Nanobody mutations at a helical face of a NifU N-terminal domain

A protein surface that mixes exposed hydrocarbon with amides and charges poses a chemical problem: a binder has to cover the greasy parts without stripping polar groups of their hydrogen-bond partners. The mostly helical site considered here is such a surface. It belongs to a NIF system FeS cluster assembly NifU N-terminal domain-containing protein from candidate-phyla bacteria, and the binder is a nanobody. All structures and binding outcomes below are computed, and none comes from an experiment.

Target sequence: MNNTLYQEELLEHFKYPRNKKAIANPSFESNLDNPSCGDKVQIQGIITNNVITDLGFSGSGCVISQAAASMLTNHCIGKTVDEVMNLTKDDIFALVGIKLGPTRTKCALLSLQVLQEGLAQQRIKKNT

Starting nanobody: DVQLVESGGGVVQPGGSLRLSCVASGYTSDLYGTGWYRQAPGKEREKVAHIYDLGFTSYADSAKGRFTISRDESKNTVYLQMNSLRPEDTAAYYCRAVSQKRAVEYWGQGTLVTVSS

Predicted complex (target, then binder):
């Protein structure tokens, strides 16, 4: 597969991010940093009837971490909480579309970890 | 159900080291992450460190640079390596895990760490 075409898609998501915004009165909020890359990602979202109806992300970092957050949030709006909790590393690698080394793999996965942690915490609050 | 058992606590002098272990048993396949908390006498329980299922870690400011959390998946064990211990690290240390499928949290019984001369 041609890495140049996927790098163009990554840069497009970096330059024109989907869902890089704040969410008013979010159902959940979560953030993490990745000390290896200096990346930081925060995700907020709105959940209605077990469906994610809106997502917003913010943060700083490398092209891959920011592009992955844009791709992930765009992919997950409209999905159920369970569908998103079932996402795997391979699903993120498919969204990103290029092969990554160990350090860059963590950049791509940071937003998935942030999103899934926020959803897990929100589920605990609802069951209490 | 999930059971968490902490071990590795004890008495050490300032500047010493300890490694705490948290062994998980039962229906552990859906545990989302594991963390360490501590509670000193007369104080509220506070987060020390957490390791997430994708391998990311986070630390309280009081732990950064001195403590390291790690996981051995083959043993269902999470470790807290504590170096450069200080008297203010004296506390009961608790392991916490979260089941995302059941949307519940689990706590261990705690292991006591005492740092004194």
């Amino acid at each position: 597969m041609n890495n140049t075409l996927y790098q163009e898609e990554l840069l497009e998501h970096f330059k024109y991010p989907r869902n890089k915004k704040a969410i008013a009165n979010p159902s959940f909020e979560s953030n993490l940093d990745n000390p290896s890359c200096g990346d930081k990602v925060q995700i907020q979202g709105i959940i209605t009837n077990n469906v994610i109806t809106d997502l917003g992300f913010s943060g700083s970092g490398c092209v891959i971490s920011q592009a992955a957050a844009s791709m992930l949030t765009n992919h997950c709006i409209g999905k159920t909480v369970d569908e998103v909790m079932n996402l795997t590393k391979d699903d993120i690698f498919a969204l990103v579309g290029i092969k990554l080394g160990p350090t860059r793999t963590k950049c791509a996965l940071l937003s998935l970890q942030v999103l899934q942690e926020g959803l897990a915490q929100q589920r605990i609050k609802k069951n209490t | 159900d999930v059971q968490l058992v902490e071990s590795g606590g004890g008495v050490v002098q300032p500047g010493g080291s300890l490694r705490l272990s948290c062994v998980a048993s039962g229906y552990t396949s859906d545990l989302y992450g594991t963390g360490w908390y501590r509670q000193a006498p007369g104080k509220e329980r506070e987060k020390v460190a957490h390791i997430y299922d994708l391998g990311f870690t986070s630390y309280a400011d009081s732990a950064k640079g001195r403590f390291t959390i790690s996981r051995d998946e083959s043993k269902n064990t999470v470790y807290l390596q504590m170096n450069s211990l200080r008297p203010e690290d004296t506390a009961a240390y608790y392991c916490r895990a979260v089941s995302q499928k059941r949307a519940v949290e689990y706590w261990g019984q705690g292991t006591l760490v005492t740092v004194s001369s």

Residues are numbered sequentially along each chain, without an antibody numbering scheme. In the starting model, the nanobody's CDR2 lies against target Leu32, Asn34 and the helix running from Lys106 to Glu117. CDR1 meets the same helix around Gln116, and CDR3 reaches target Met85, Arg123, Ile124 and Asn127. Each mutant is compared with the parent sequence, meaning the best design up to that point.

R102Y, in CDR3, leaves predicted binding about the same. Arginine and tyrosine both merely graze target Asn127, so the charge appears to contribute little. The mutation is not kept.

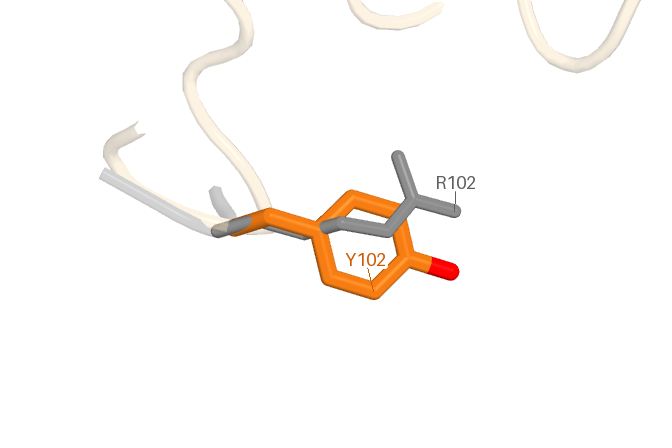
R102Y, with no target residue near enough to draw; close-ups show the old side chain in gray, the new one in orange and target residues in blue. Throughout, dashed lines are the polar contacts of just the one model drawn; the text follows the consensus of the predictions, so the two can differ.

R102S comes out behind in the prediction. Serine also just brushes target Asn127, and the backbone of binder Lys101 gains a hydrogen bond to target Arg123. These contacts do not explain the decline.

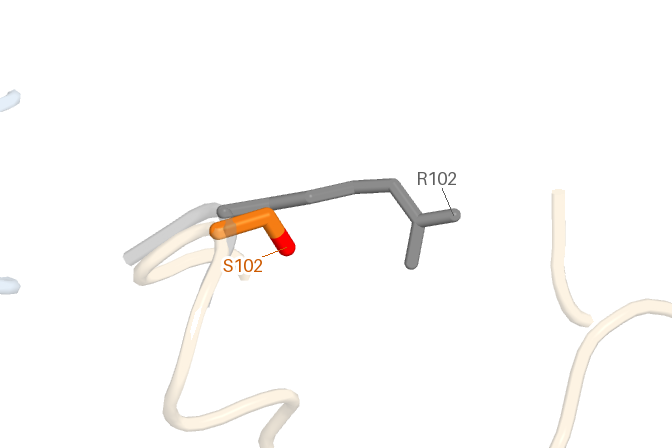
R102S, with no target residue within drawing range.

D53Y, in CDR2, makes no appreciable difference to the prediction. Aspartate hardly reaches target Gln113, whereas tyrosine bonds to it through the backbone. Binder Tyr32 meanwhile trades its contacts with target Glu117 for a hydrogen bond to Gln116, so gains and losses may cancel.

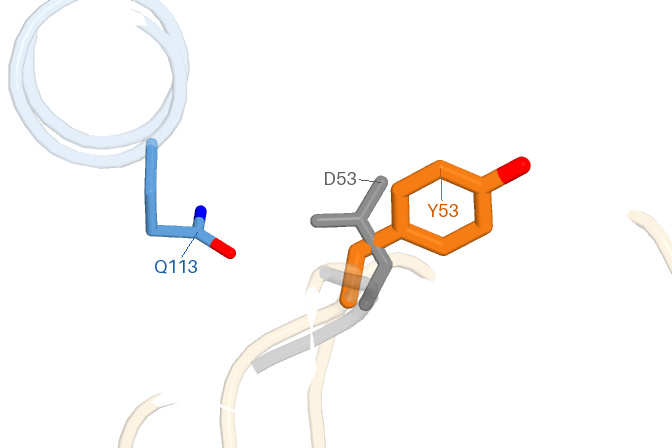
D53Y beside target Gln113.

Y52I, also in CDR2, comes out level with the parent sequence. Isoleucine retains the packing on target Leu32 and Gln113 but not on Glu117, which takes a hydrogen bond from binder His50 instead. The ring seems dispensable when its neighbors can adjust.

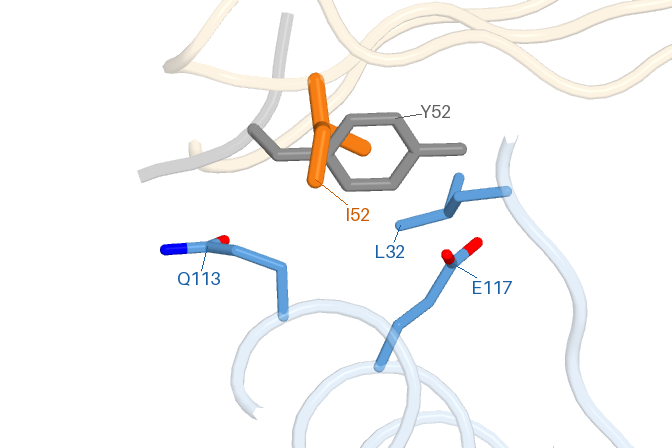
Y52I with target Leu32, Gln113 and Glu117.

F56Y is predicted to weaken binding greatly. This CDR2 phenylalanine nestles among target Asn34, Lys106, Leu109, Leu110 and Gln113, and the mutant has no reliably modelled pose. The added hydroxyl may be too bulky or too polar for this partly greasy spot.

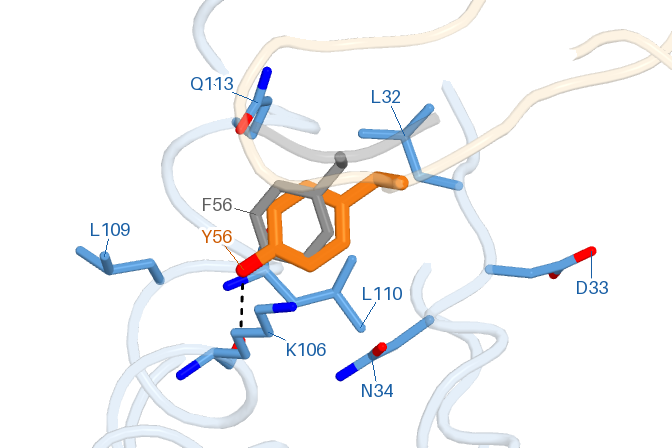
F56Y among target Leu32, Asp33, Asn34, Lys106, Leu109, Leu110 and Gln113.

F56L also falls far behind in the prediction, again without a dependable placement on the target. Leucine is hydrophobic but shorter and not flat. Together, the two substitutions suggest that the site needs the shape of an unsubstituted phenyl ring.

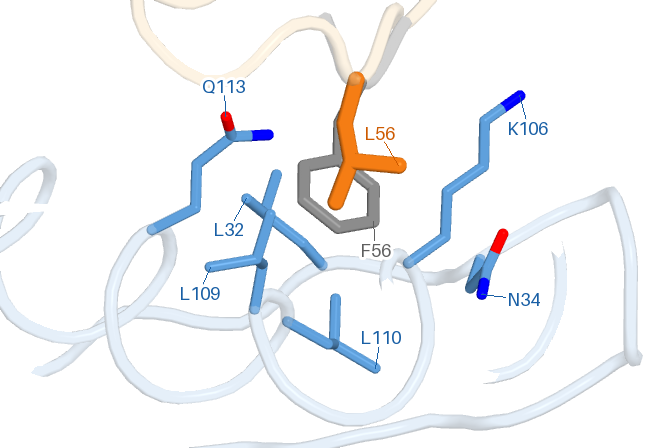
F56L among target Leu32, Asn34, Lys106, Leu109, Leu110 and Gln113.

With Y52L, the nanobody is predicted to bind more weakly. Its pose is uncertain, so nothing can be said about what replaces tyrosine's packing on target Leu32, Gln113 and Glu117. Since isoleucine is tolerated, side-chain shape probably matters more here than size alone.

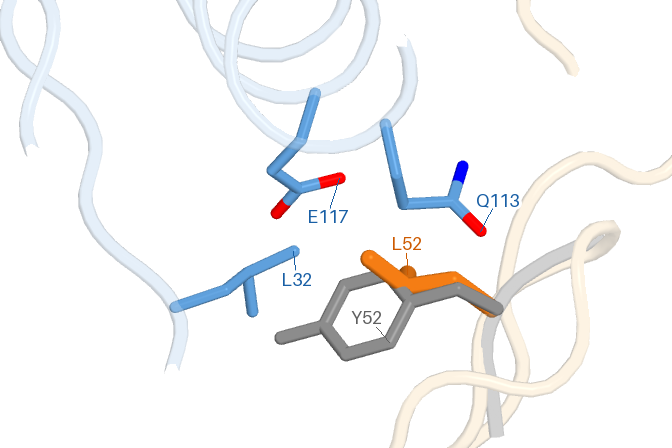
Y52L with target Leu32, Gln113 and Glu117.

R102T makes the modelled interface deteriorate sharply, leaving no trustworthy pose. Arginine's faint contact with target Asn127 cannot account for this. Both small hydroxyl-bearing residues fare worse than arginine or tyrosine, perhaps through an effect on the conformation of CDR3.

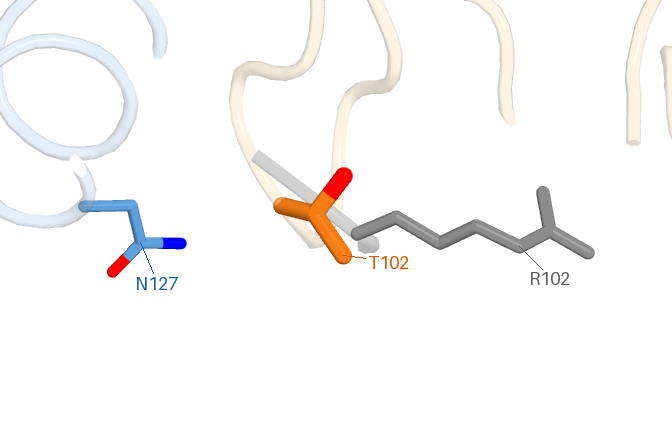
R102T laid onto the parent's pose, near target Asn127.

V98I, in CDR3, has little effect on predicted binding. Both side chains rest on target Ile124, and the extra carbon finds no new partner. Binder Ala103 switches from packing on target Asn127 to a backbone hydrogen bond with it.

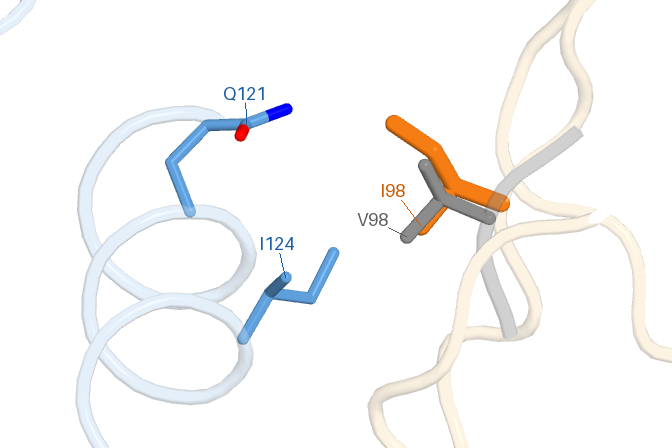
V98I near target Gln121 and Ile124.

D53N is predicted to strengthen binding. Where aspartate scarcely touches target Gln113, asparagine forms a hydrogen bond, plausibly because its neutral amide can donate as well as accept. Binder Ala103 makes the same switch as in V98I, which alone seems insufficient to explain the gain. D53N enters the parent sequence.

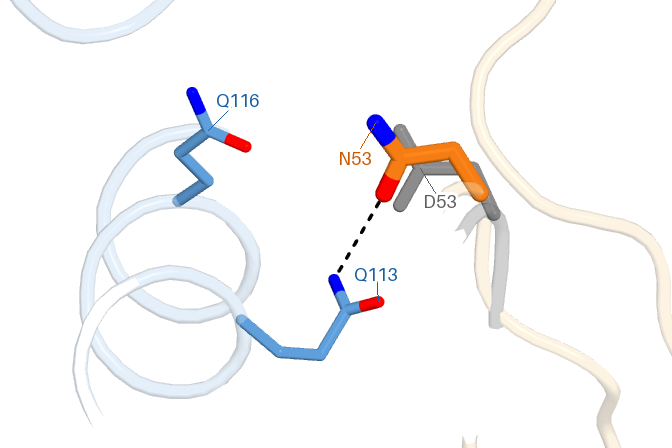
D53N with target Gln113 and Gln116.

A103F, in CDR3, neither gains nor loses ground in the prediction. The ring keeps alanine's contacts with target Arg123 and Asn127 and adds packing on Met85 and Ala120, while binder Phe56 loses a contact with target Leu32. There is apparently room for bulk but no net reward, and alanine stays.

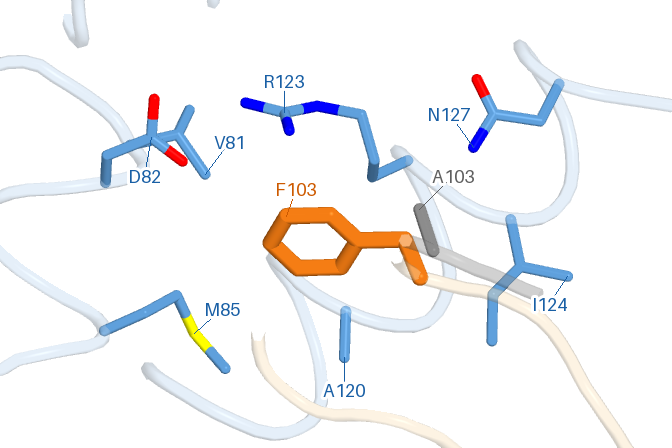
A103F among target Val81, Asp82, Met85, Ala120, Arg123, Ile124 and Asn127.

The L54I mutant is predicted to bind much more weakly. The CDR2 leucine packs on target Leu112 and Gln113 and bonds to the latter through its backbone, whereas the mutant cannot be placed with confidence. Isoleucine branches next to the backbone, which may disturb this part of the loop.

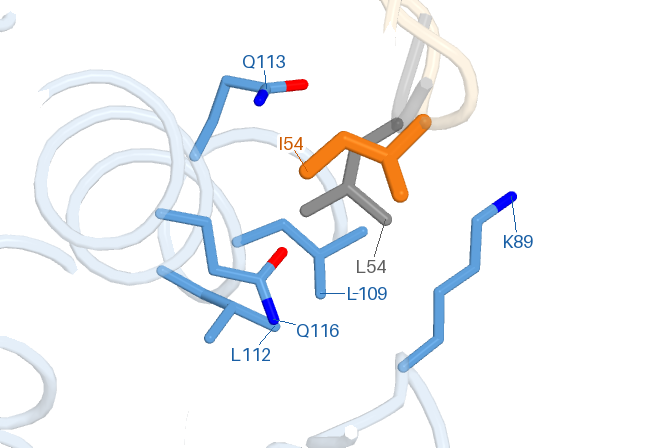
L54I laid onto the parent's pose, with target Lys89, Leu109, Leu112, Gln113 and Gln116.

With Y32D, in CDR1, the modelled interface deteriorates. Tyrosine covers target Met85, Gln116, Glu117 and Ala120 and hydrogen-bonds to Gln113 and the Glu117 backbone. Aspartate holds no lasting contact, and binder Asn53 loses its bond to Gln113. A short, negative side chain is probably a poor match near target Glu117.

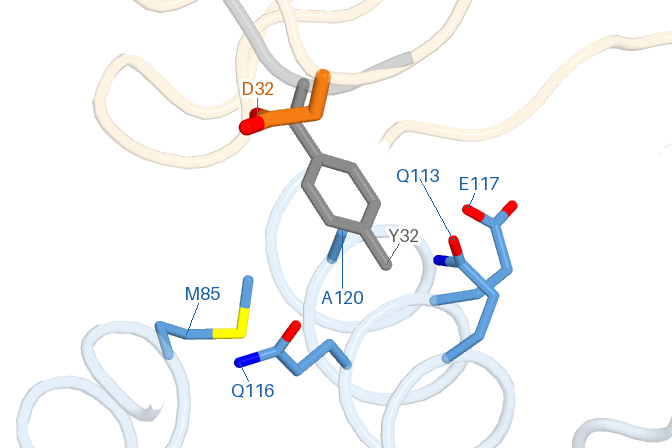
Y32D with target Met85, Gln113, Gln116, Glu117 and Ala120.

G55R comes out far behind in the prediction. The CDR2 glycine only skims target Lys106 and Gln113, and no convincing pose emerges with arginine. The loop may need glycine's backbone freedom, or the new positive charge may sit badly beside Lys106.

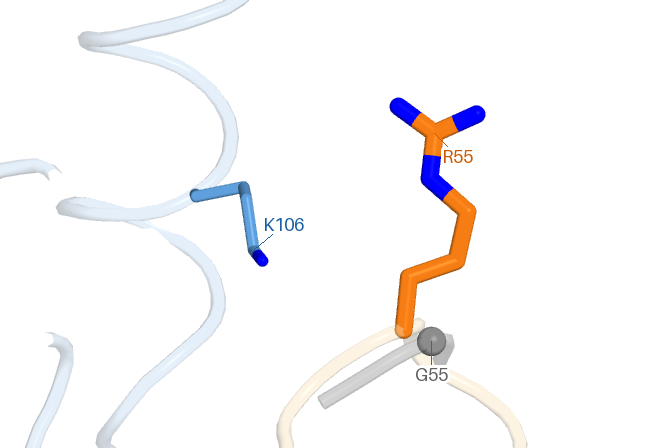
G55R next to target Lys106.

L54Y is predicted to bind about as well as the parent sequence. Tyrosine keeps the packing on target Leu112 and reaches Lys89 and Leu109, but gives up leucine's contacts with Gln113. Binder Asn53 now bonds to Gln113 through its backbone instead of its side chain. Leucine is retained, though this tolerance suggests that isoleucine's difficulty is its branching.

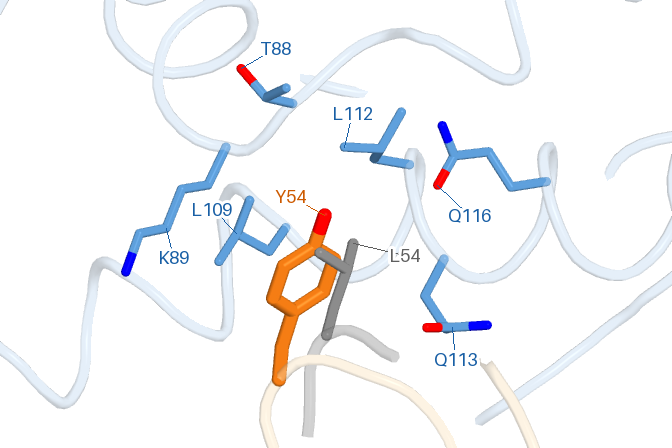
L54Y among target Thr88, Lys89, Leu109, Leu112, Gln113 and Gln116.

Y32L is predicted to strengthen binding substantially. Of tyrosine's broad set of contacts, leucine keeps only the packing on target Gln116. Elsewhere, binder Glu105 settles against target Ile124, while binder Phe56 and Gln100 lose contact with target Leu32 and Met85, respectively. The contacts alone do not explain so large a gain; a compact nonpolar side chain may let the loops seat better without aspartate's charge. The parent sequence becomes Y32L+D53N.

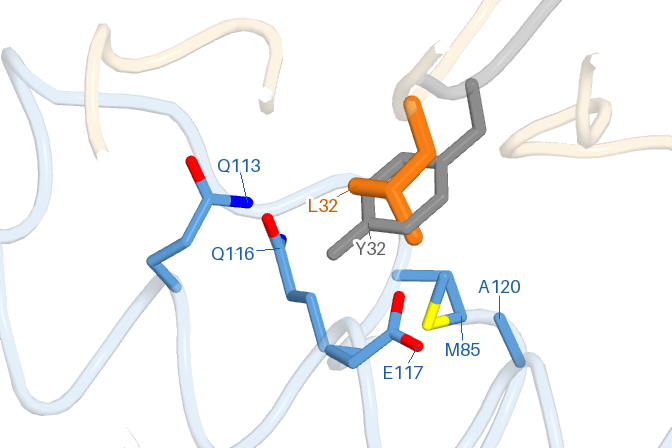
Y32L with target Met85, Gln113, Gln116, Glu117 and Ala120.

N53Y is predicted to weaken binding. Tyrosine packs on target Gln113, bonds to it through the backbone and hydrogen-bonds to Gln116. However, asparagine's side-chain bond to Gln113 is gone, as is the packing of binder Glu105 on target Ile124. Given that tyrosine earlier only matched aspartate, the small amide seems the best fit of the three.

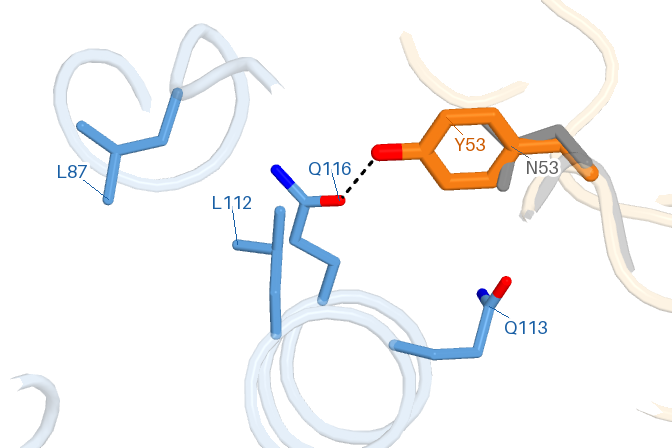
N53Y with target Leu87, Leu112, Gln113 and Gln116.

With G33Y, in CDR1, the modelled interface improves. Glycine makes no persistent contact, while tyrosine packs on target Glu117. Binder His50 and Tyr52 gain hydrogen bonds to that glutamate and binder Gln100 gains one to target Gln116, although the bond from binder Ala103 to target Asn127 is lost. The ring may fill a gap and help hold the carboxylate toward its partners. The mutation is kept.

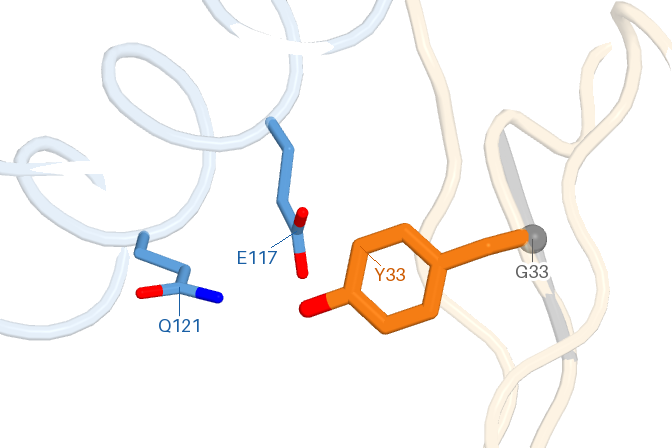
G33Y with target Glu117 and Gln121.

The best design overall is Y32L+G33Y+D53N. It is predicted to bind far more tightly than the starting nanobody, and its interface is modelled with confidence.

Final nanobody: DVQLVESGGGVVQPGGSLRLSCVASGYTSDLLYTGWYRQAPGKEREKVAHIYNLGFTSYADSAKGRFTISRDESKNTVYLQMNSLRPEDTAAYYCRAVSQKRAVEYWGQGTLVTVSS

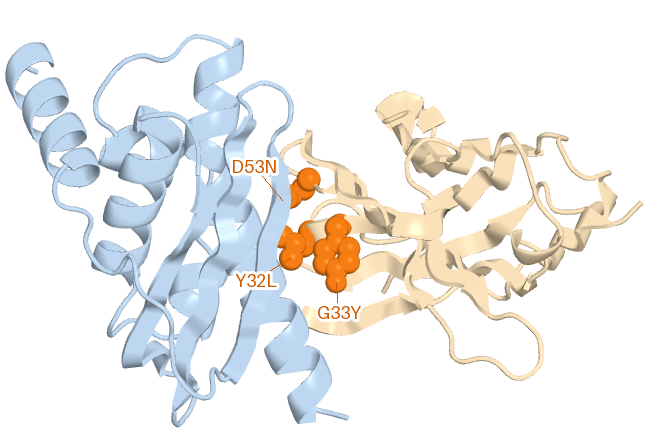
The final complex, with the target in pale blue, the nanobody in pale orange and the side chains that differ from the start as orange spheres.

For this target, the predictions favor a CDR2 with Phe56 against target Leu109 and Leu110, glycine at binder position 55, and leucine or tyrosine at 54 against target Leu112. They favor hydrogen-bond partners for the helix's polar residues: binder Asn53 for target Gln113, and binder His50 and Tyr52 for target Glu117, although isoleucine is tolerated at 52 in the starting design. In CDR1, they prefer a compact hydrophobe, Leu32, on target Gln116 and an aromatic ring, Tyr33, on target Glu117. In CDR3, small nonpolar residues at 98 and 103 suffice near target Ile124 and Arg123, and added bulk brings no predicted gain.

On the binder, the predictions argue against tyrosine or leucine at 56, arginine at 55, isoleucine at 54, leucine at 52, aspartate at 32, and serine or threonine at 102, as well as replacing Asn53 with tyrosine. Overall, they reward the fit and chemistry of a side chain more than the breadth of its contacts.